# Shaping a minibinder against a PepSY domain protein

Target sequence: MQTQCATVFMMCAVSLAGFPDSSIAQQETCLSSNETREAVADKRAISPTAALRAARTSASGETLRARLCVHNGDLIYWVTLLTRSGKVGRVMVNAADGQVLEVR

Starting minibinder, 87 residues: PPAFSQELLRRIIEELAREDPEAARRAREHVEGLSREEFRRFLARKMRESMFAPRSQRRILRAFFEGRGSLRRAAAYLRAVLGGEPD

Predicted structure:
């Protein structure tokens, strides 16, 4: 007679719809202009103009564009700017609230 | 002599290479050899597709085609337009 060890391994119920490789959590995928307009209209994101303004509070220079992306599951803007010294910089802005998250 | 030429474009790309050799390589692949009008259309299309602010689009086009500006600034603009985000 022997008793089997019931190995309770993590059943972390991942009721996910069976998606591939988790690579989604590390991906950055950017939205088209149409998708950006829709996200703004749905109030899921602030406008690109507001993102440009937010970036200027943390970095000086000419803001050139704001590109809406999904980063680690969150909507963010990457703002490209050109400094007075001629360097190209990037600022990450939270698309939901306009908070500057990172300056590169 | 025209403000824009293929030699000027090559010099701008050389200036870019001093700070970002990889960006300079991409620039050569995309724009080397283009005529003035082909380059203007390429820039305009890239900036529109990449959602550059309208004021920035005008300023960038003027920097390449209306004034001599510095090579450093033109290189920075080219880097931003080609910065890997679109395409």
């Amino acid at each position: 007679m022997q008793t089997q060890c019931a190995t309770v391994f993590m059943m972390c119920a991942v009721s996910l719809a069976g998606f591939p490789d988790s690579s989604i959590a590390q991906q950055e995928t950017c939205l088209s202009s149409n998708e950006t307009r829709e996200a703004v209209a749905d109030k899921r994101a602030i406008s690109p103009t507001a993102a440009l303004r937010a970036a200027r509070t943390s970095a000086s220079g000419e803001t050139l564009r704001a590109r809406l992306c999904v980063h680690n599951g969150d909507l963010i803007y990457w703002v490209t700017l050109l400094t007075r010294s001629g360097k190209v910089g990037r600022v990450m802005v939270n698309a939901a609230d306009g908070q500057v998250l990172e300056v590169r | 002599p025209p403000a824009f030429s293929q030699e000027l474009l090559r010099r701008i790309i050389e200036e870019l290479a001093r700070e970002d050799p990889e960006a300079a390589r991409r620039a050569r692949e995309h724009v080397e050899g283009l005529s003035r009008e082909e380059f203007r259309r390429f820039l305009a299309r890239k900036m529109r597709e990449s959602m550059f602010a309208p004021r920035s689009q005008r300023r960038i086009l003027r920097a390449f085609f209306e004034g001599r500006g510095s090579l450093r600034r033109a290189a920075a603009y080219l880097r931003a337009v080609l910065g890997g985000e679109p395409d």

The target is a PepSY domain-containing protein from unclassified Hyphomicrobiales. The site centres on strands carrying its Glu62 to Arg67, Leu82 and Val88, with helices alongside. The binder meets it mainly through the loop at positions 50 to 53, helices 4 and 5, and its tail.

All structures and outcomes here are computed, and none has been measured. Each step alters the current lead, initially the starting design.

## Step 1: M51Y

Problem: The binder's loop residue Met51 rests against the target's Ser33. Rate M51Y: is it predicted to help, hurt or be neutral?

Solution: It helps greatly and becomes the current lead. Tyr51 lies against the target's Pro48 and Leu52, hydrogen-bonds to Thr49 and pairs backbones with Ala66. Its ring probably anchors the loop on a nonpolar patch that methionine left unused.

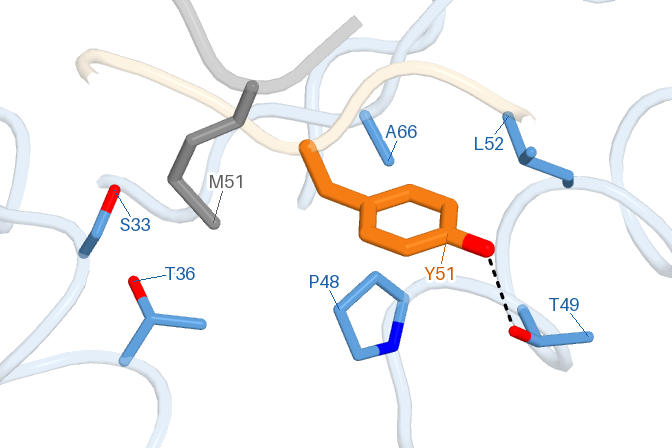
M51Y near target Ser33, Pro48, Thr49, Leu52 and Ala66, with the old side chain gray, the new one orange and target residues blue. Each close-up shows one of several predicted models, with close polar atoms joined by dashes; the text follows the consensus of the predictions, so the two can differ.

## Step 2: S56V

Problem: Ser56, in binder helix 4, hydrogen-bonds to the target's Glu62 and touches Leu64. Is S56V harmful or helpful to the modelled complex?

Solution: Harmful, so it is dropped. Valine still touches Leu64 but cannot bond to Glu62, and the binder's Ala53 and Tyr77 also lose hydrogen bonds. The branched side chain may fit poorly among its present neighbours.

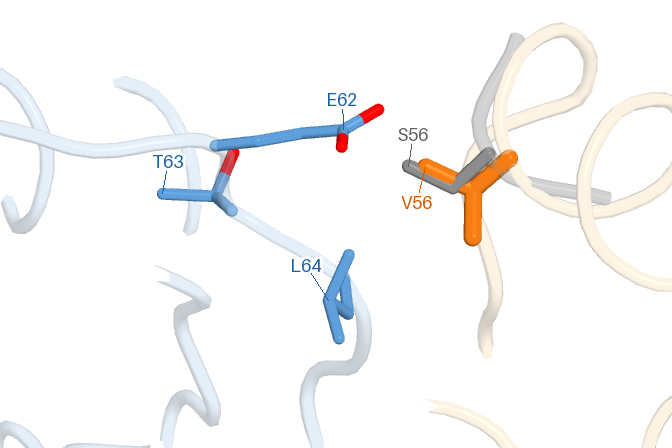
S56V beside target Glu62, Thr63 and Leu64.

## Step 3: E15S

Problem: Glu15, in binder helix 1, has no lasting contact with the target. Is the E15S variant predicted to bind more strongly or more weakly?

Solution: Neither; it is on par and is not kept. Serine also stays clear of the target, which likely explains the indifference.

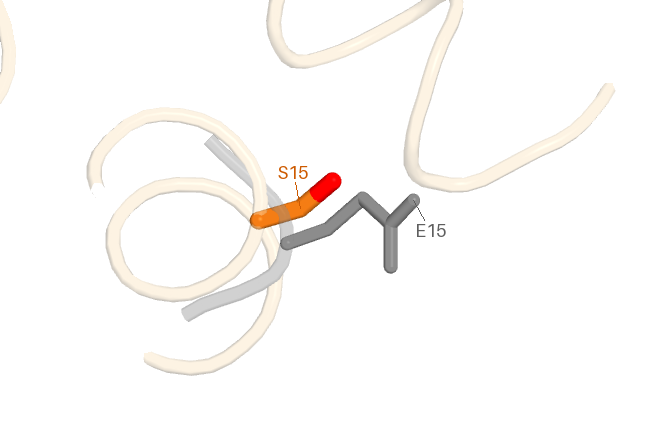
E15S, with no target residue near enough to draw.

## Step 4: R79I

Problem: Arg79, in binder helix 5, leans on the target's Val88. Claim: R79I improves predicted binding. Agree or disagree?

Solution: Disagree; it is about equal, and arginine stays. Isoleucine also meets Val88, apparently doing the job of arginine's hydrocarbon stem.

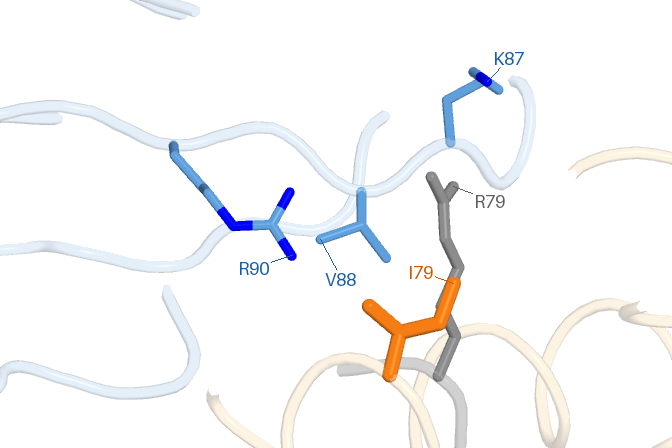
R79I near target Lys87, Val88 and Arg90.

## Step 5: E85L

Problem: In the current lead, the binder's tail residue Glu85 only grazes the target's Arg67 and Arg90. What is the net effect of E85L on predicted binding?

Solution: No net effect, and the lead stands. Leucine just brushes Arg67, suggesting that the charge here contributes little.

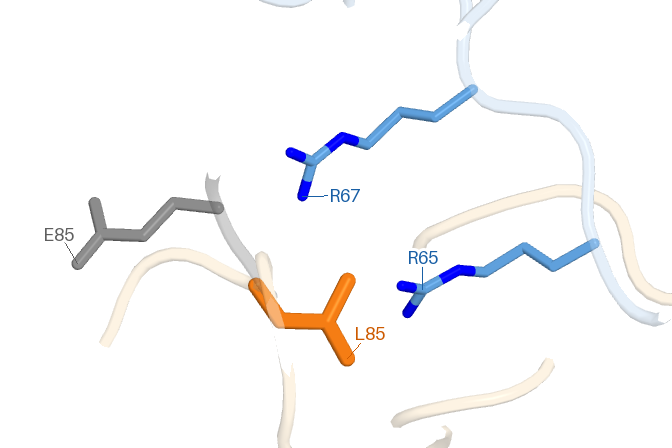
E85L near target Arg65 and Arg67, with the old binder overlaid on the new pose.

## Step 6: F52L

Problem: The binder's loop residue Phe52 lies against the target's Arg65. Does F52L help, hurt or leave the prediction unchanged?

Solution: It hurts badly and is discarded. The binder can no longer be placed reliably, so its new contacts are unknown. A flat ring may support arginine in a way that leucine cannot.

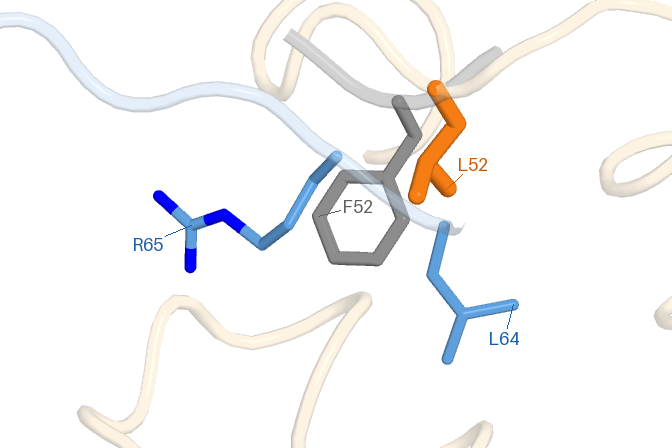
F52L beside target Leu64 and Arg65.

## Step 7: S56A

Problem: The binder's Ser56 still bonds to the target's Glu62 and touches Leu64. Is S56A predicted to be harmful or helpful?

Solution: Neither, so serine remains. Alanine keeps the Leu64 contact and gives up the hydrogen bond. That bond seems dispensable, which points to shape as valine's problem in step 2.

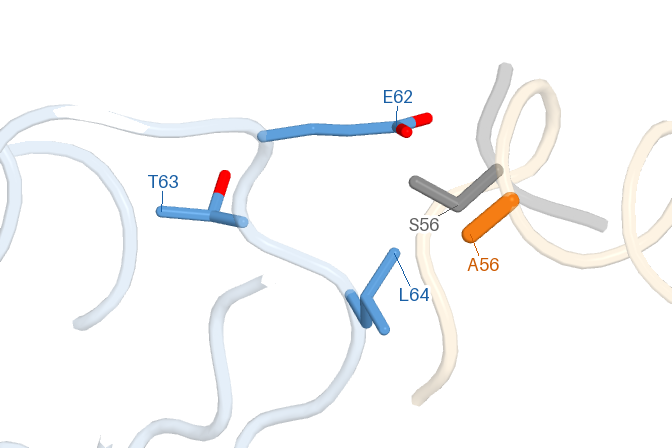
S56A beside target Glu62, Thr63 and Leu64.

## Step 8: S50Q

Problem: Ser50, in the binder's loop, touches the target's Arg67. Is the S50Q variant a stronger or weaker binder in the model?

Solution: Much weaker, and it is set aside. Glutamine hydrogen-bonds to the target's Arg65, but the binder's Tyr51 loses target Thr49 and Leu52, and binder Arg48 loses its backbone bond to target Ser33. The longer side chain probably shifts the loop off its anchor.

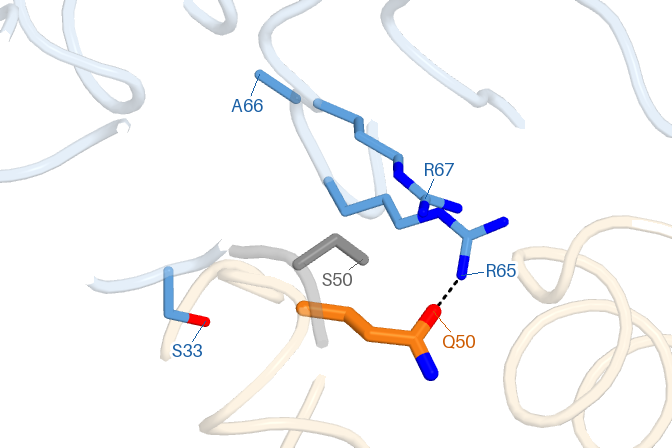
S50Q near target Ser33, Arg65, Ala66 and Arg67.

## Step 9: S50T, S56N and R72L

Problem: The binder's Ser50 touches target Arg67, its Ser56 meets Glu62 and Leu64, and its Arg72, in helix 5, bonds to the backbone of target Ser85. Claim: S50T, S56N and R72L together improve predicted binding. Agree or disagree?

Solution: Disagree; it is far worse, and none is kept. Thr50 retains target Arg67, Asn56 bonds to the backbone of target Thr63 and Leu64, and Leu72 touches target Gly86. The binder's Ala53 loses its backbone pairing with Leu64, but no single substitution can be blamed.

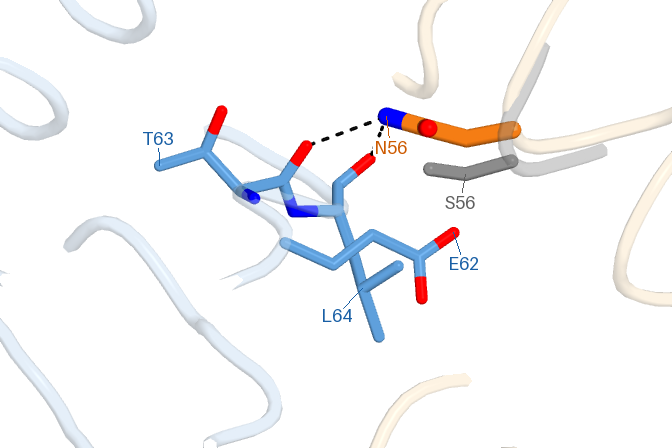
S56N beside target Glu62, Thr63 and Leu64.

## Step 10: S56E

Problem: The binder's Ser56 sits within hydrogen-bonding reach of the target's Glu62 and against Leu64. What net effect on binding is expected from S56E?

Solution: A large loss, so the lead is unchanged. Glu56 still touches Leu64 but brings its negative charge close to Glu62, and repulsion is the likely cause.

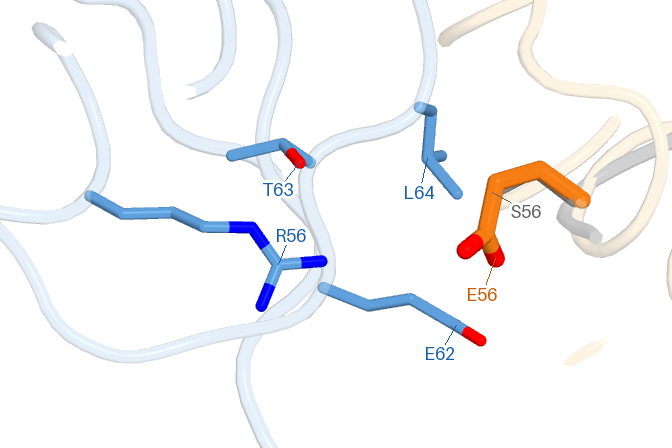
S56E near target Arg56, Glu62, Thr63 and Leu64.

## Step 11: R79Q

Problem: The binder's Arg79 rests on the target's Val88. Rate R79Q for predicted binding: helps, hurts or neutral?

Solution: It helps, and the variant becomes the current lead. Glutamine keeps the Val88 contact, while the binder's Glu19 gains a salt bridge to target Lys87 and binder Arg72 loses its bond to target Ser85. The bridge may contribute. Removing the positive charge seems insufficient alone, since isoleucine did that too.

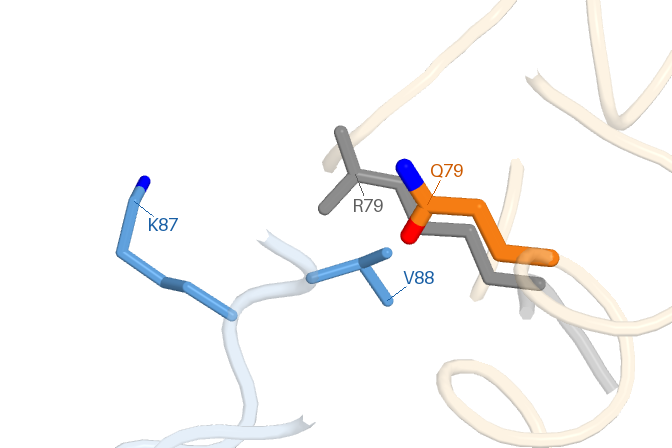
R79Q beside target Lys87 and Val88.

## Step 12: Y77A

Problem: Tyr77, in binder helix 5, hydrogen-bonds to the target's Glu62 and covers Leu64 and Leu82. Is Y77A harmful or helpful to the computed complex?

Solution: Very harmful, and tyrosine stays. Alanine does not reach the target, probably leaving a gap over the leucines.

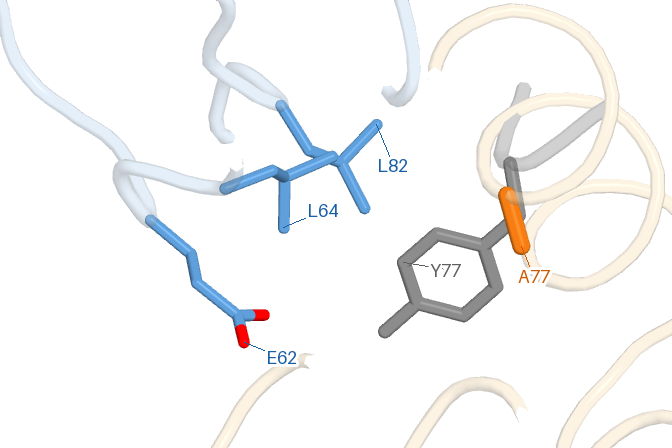
Y77A near target Glu62, Leu64 and Leu82.

## Step 13: A53P

Problem: The binder's loop residue Ala53 pairs backbones with the target's Leu64. Is the A53P variant expected to bind more strongly or more weakly?

Solution: About on par, so it is not adopted. Proline has no backbone NH to donate, and the pairing disappears, as do the hydrogen bonds from the side chains of binder Tyr51 and Ser56. New contacts, including proline's with target Leu52, may compensate.

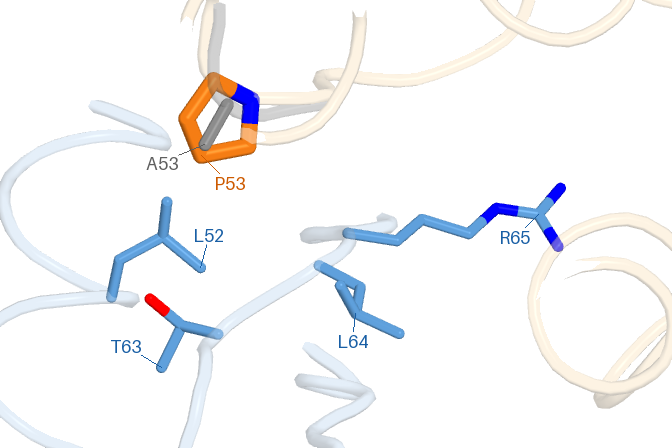
A53P near target Leu52, Thr63, Leu64 and Arg65.

## Step 14: E85D

Problem: In the current lead, the binder's Glu85 forms a salt bridge with the target's Arg67. Claim: E85D improves predicted binding. Agree or disagree?

Solution: Disagree; it is about equal, and glutamate remains. The shorter aspartate only skims target Arg67 and Arg90, so this bridge appears to be worth little.

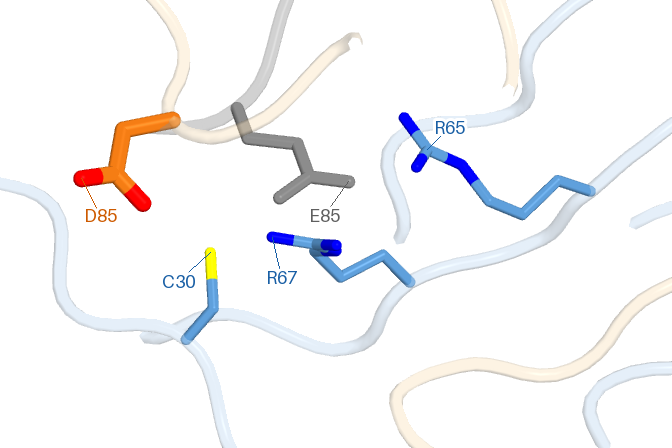
E85D near target Cys30, Arg65 and Arg67.

## Step 15: A76F

Problem: Ala76, in binder helix 5, sits against the target's Leu82. How does A76F change predicted binding overall?

Solution: It brings a net loss and is dropped. The ring touches target Leu82, Gly86 and Val88, yet the bridge from binder Glu19 to target Lys87 breaks. Its bulk may keep the helix from settling closely.

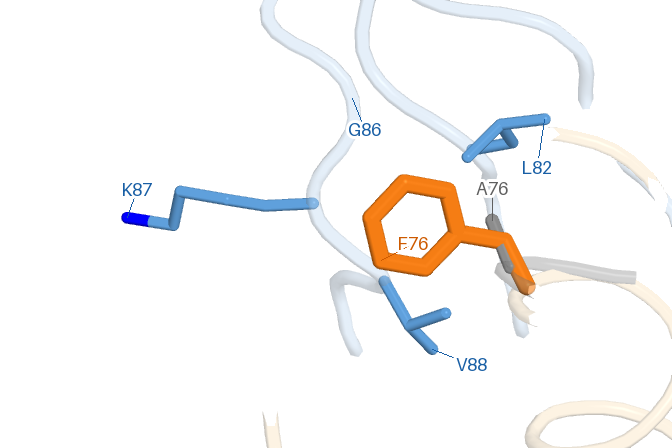
A76F near target Leu82, Gly86, Lys87 and Val88.

## Step 16: F39L, A53P and S56V

Problem: The binder's Phe39, in helix 3, makes no stable target contact, its Ala53 pairs with target Leu64, and its Ser56 meets Glu62 and Leu64. Do F39L, A53P and S56V together help, hurt or leave the prediction unchanged?

Solution: They help, and all enter the current lead. Leu39 stays off the target, Pro53 touches target Leu52, and Val56 and binder Ala80 meet target Leu64. The binder's Tyr51 loses target Thr49, and its Tyr77 loses Glu62 and Leu82. Alone, A53P was neutral and S56V harmful, so the substitutions may depend on each other. F39L was never tried alone, and the contacts do not settle the credit.

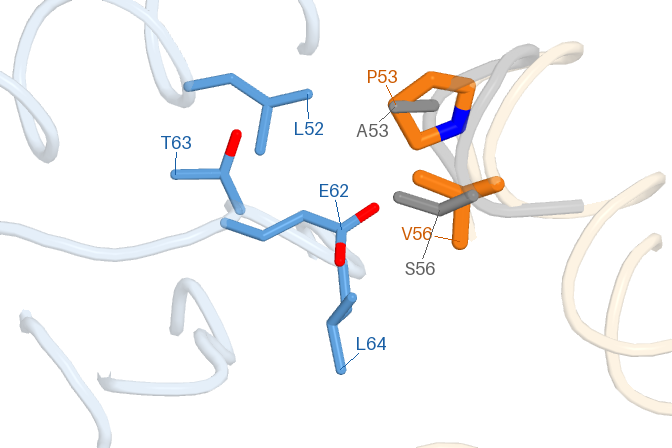
S56V and A53P near target Leu52, Glu62, Thr63 and Leu64.

## Step 17: S50D

Problem: The binder's Ser50 now touches the target's Arg65 and Arg67. Is S50D harmful or helpful to the modelled complex?

Solution: Harmful, so serine is retained. Aspartate forms salt bridges with both arginines and binder Tyr51 regains target Thr49, but binder Arg48 loses its backbone bond to target Ser33. As with glutamine, the loop's fit may matter more than added polar contacts.

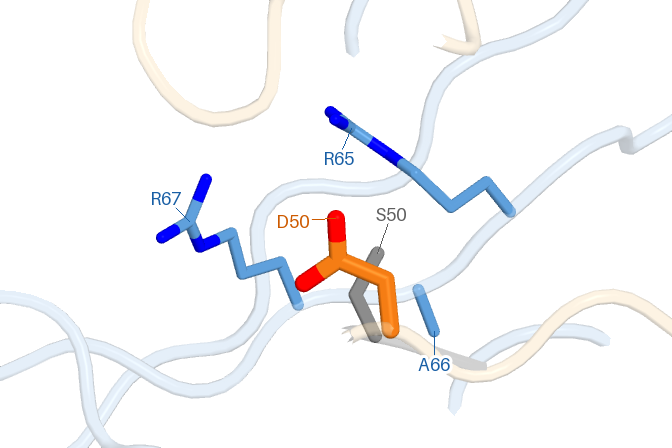
S50D beside target Arg65, Ala66 and Arg67.

## Step 18: E49W, S50D and F52Y

Problem: The binder's Glu49, in helix 3, makes a backbone bond to target Ser33, its Ser50 touches Arg65 and Arg67, and its Phe52 lies on Arg65. Do E49W, S50D and F52Y give a stronger or weaker predicted binder?

Solution: Far weaker, and all are discarded. No dependable binding arrangement emerges, so contacts cannot explain the result. S50D already hurt alone, and the roles of the other two are unresolved.

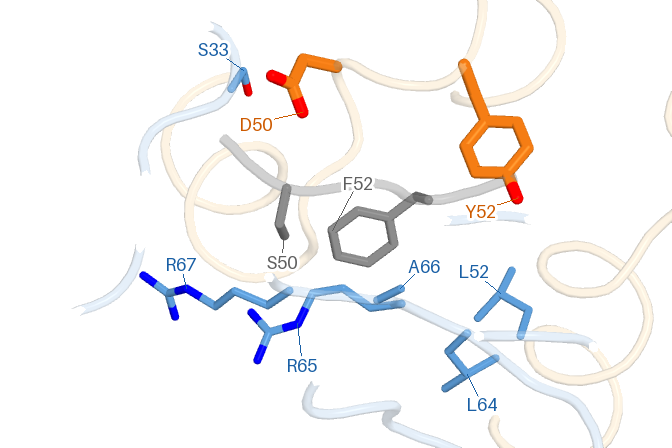
S50D and F52Y near target Ser33, Leu52 and Leu64 to Arg67, with the variant overlaid on the earlier pose.

## Step 19: R48S, R73Y and V81P

Problem: The binder's Arg48, in helix 3, makes a backbone bond to target Ser33. In helix 5, its Arg73 bridges to target Glu62 and touches Leu82, while its Val81 grazes Arg65. Claim: R48S, R73Y and V81P improve predicted binding. Agree or disagree?

Solution: Disagree; it is far worse, and the lead stands. The binder's placement is again uncertain. Tyrosine cannot form the salt bridge and proline can distort a helix, but none of these substitutions was tested separately.

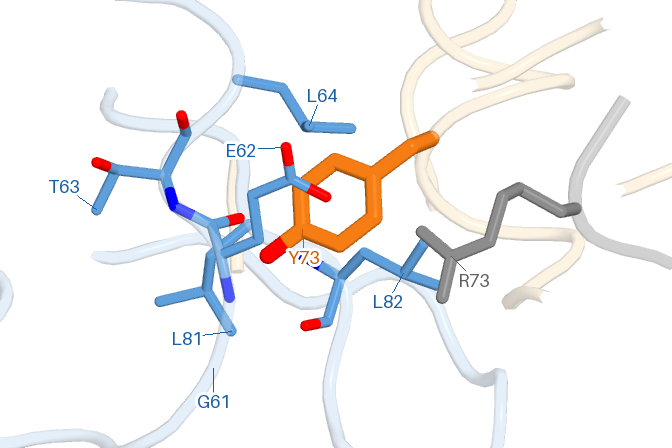
R73Y near target Glu62, Leu64 and Leu82, with the variant overlaid on the earlier pose.

## What this target wants from a binder

The best design comes from step 16 and carries F39L, M51Y, A53P, S56V and R79Q. It is predicted to bind far better than the start, with a confidently modelled interface.

Final sequence: PPAFSQELLRRIIEELAREDPEAARRAREHVEGLSREELRRFLARKMRESYFPPRVQRRILRAFFEGRGSLRRAAAYLQAVLGGEPD

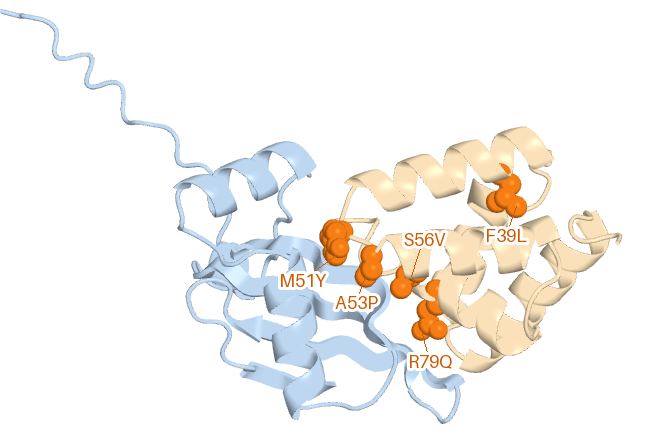
The final complex, with the target pale blue, the binder pale orange and side chains that differ from the start as orange spheres.

The predictions favor aromatic side chains in the binder's loop and helix 5: Tyr51 on target Pro48 and Leu52, Phe52 on target Arg65, and Tyr77 over target Leu64. They also favor a small serine at binder position 50, alanine at 76 against target Leu82, and glutamine at 79 against target Val88. Valine at 56 is favored only in the company of Leu39 and Pro53.

The binder's Arg59 and Arg73 pair with target Glu62, and its Glu19 with target Lys87, though these bridges were not tested in isolation. Binder positions 15 and 85 tolerate the changes tried.

The predictions disfavor an acid at binder position 56, extra bulk at 50 or 76, and trading the rings at 52 or 77 for smaller aliphatic side chains. A new contact seems worth little if it unsettles those around it.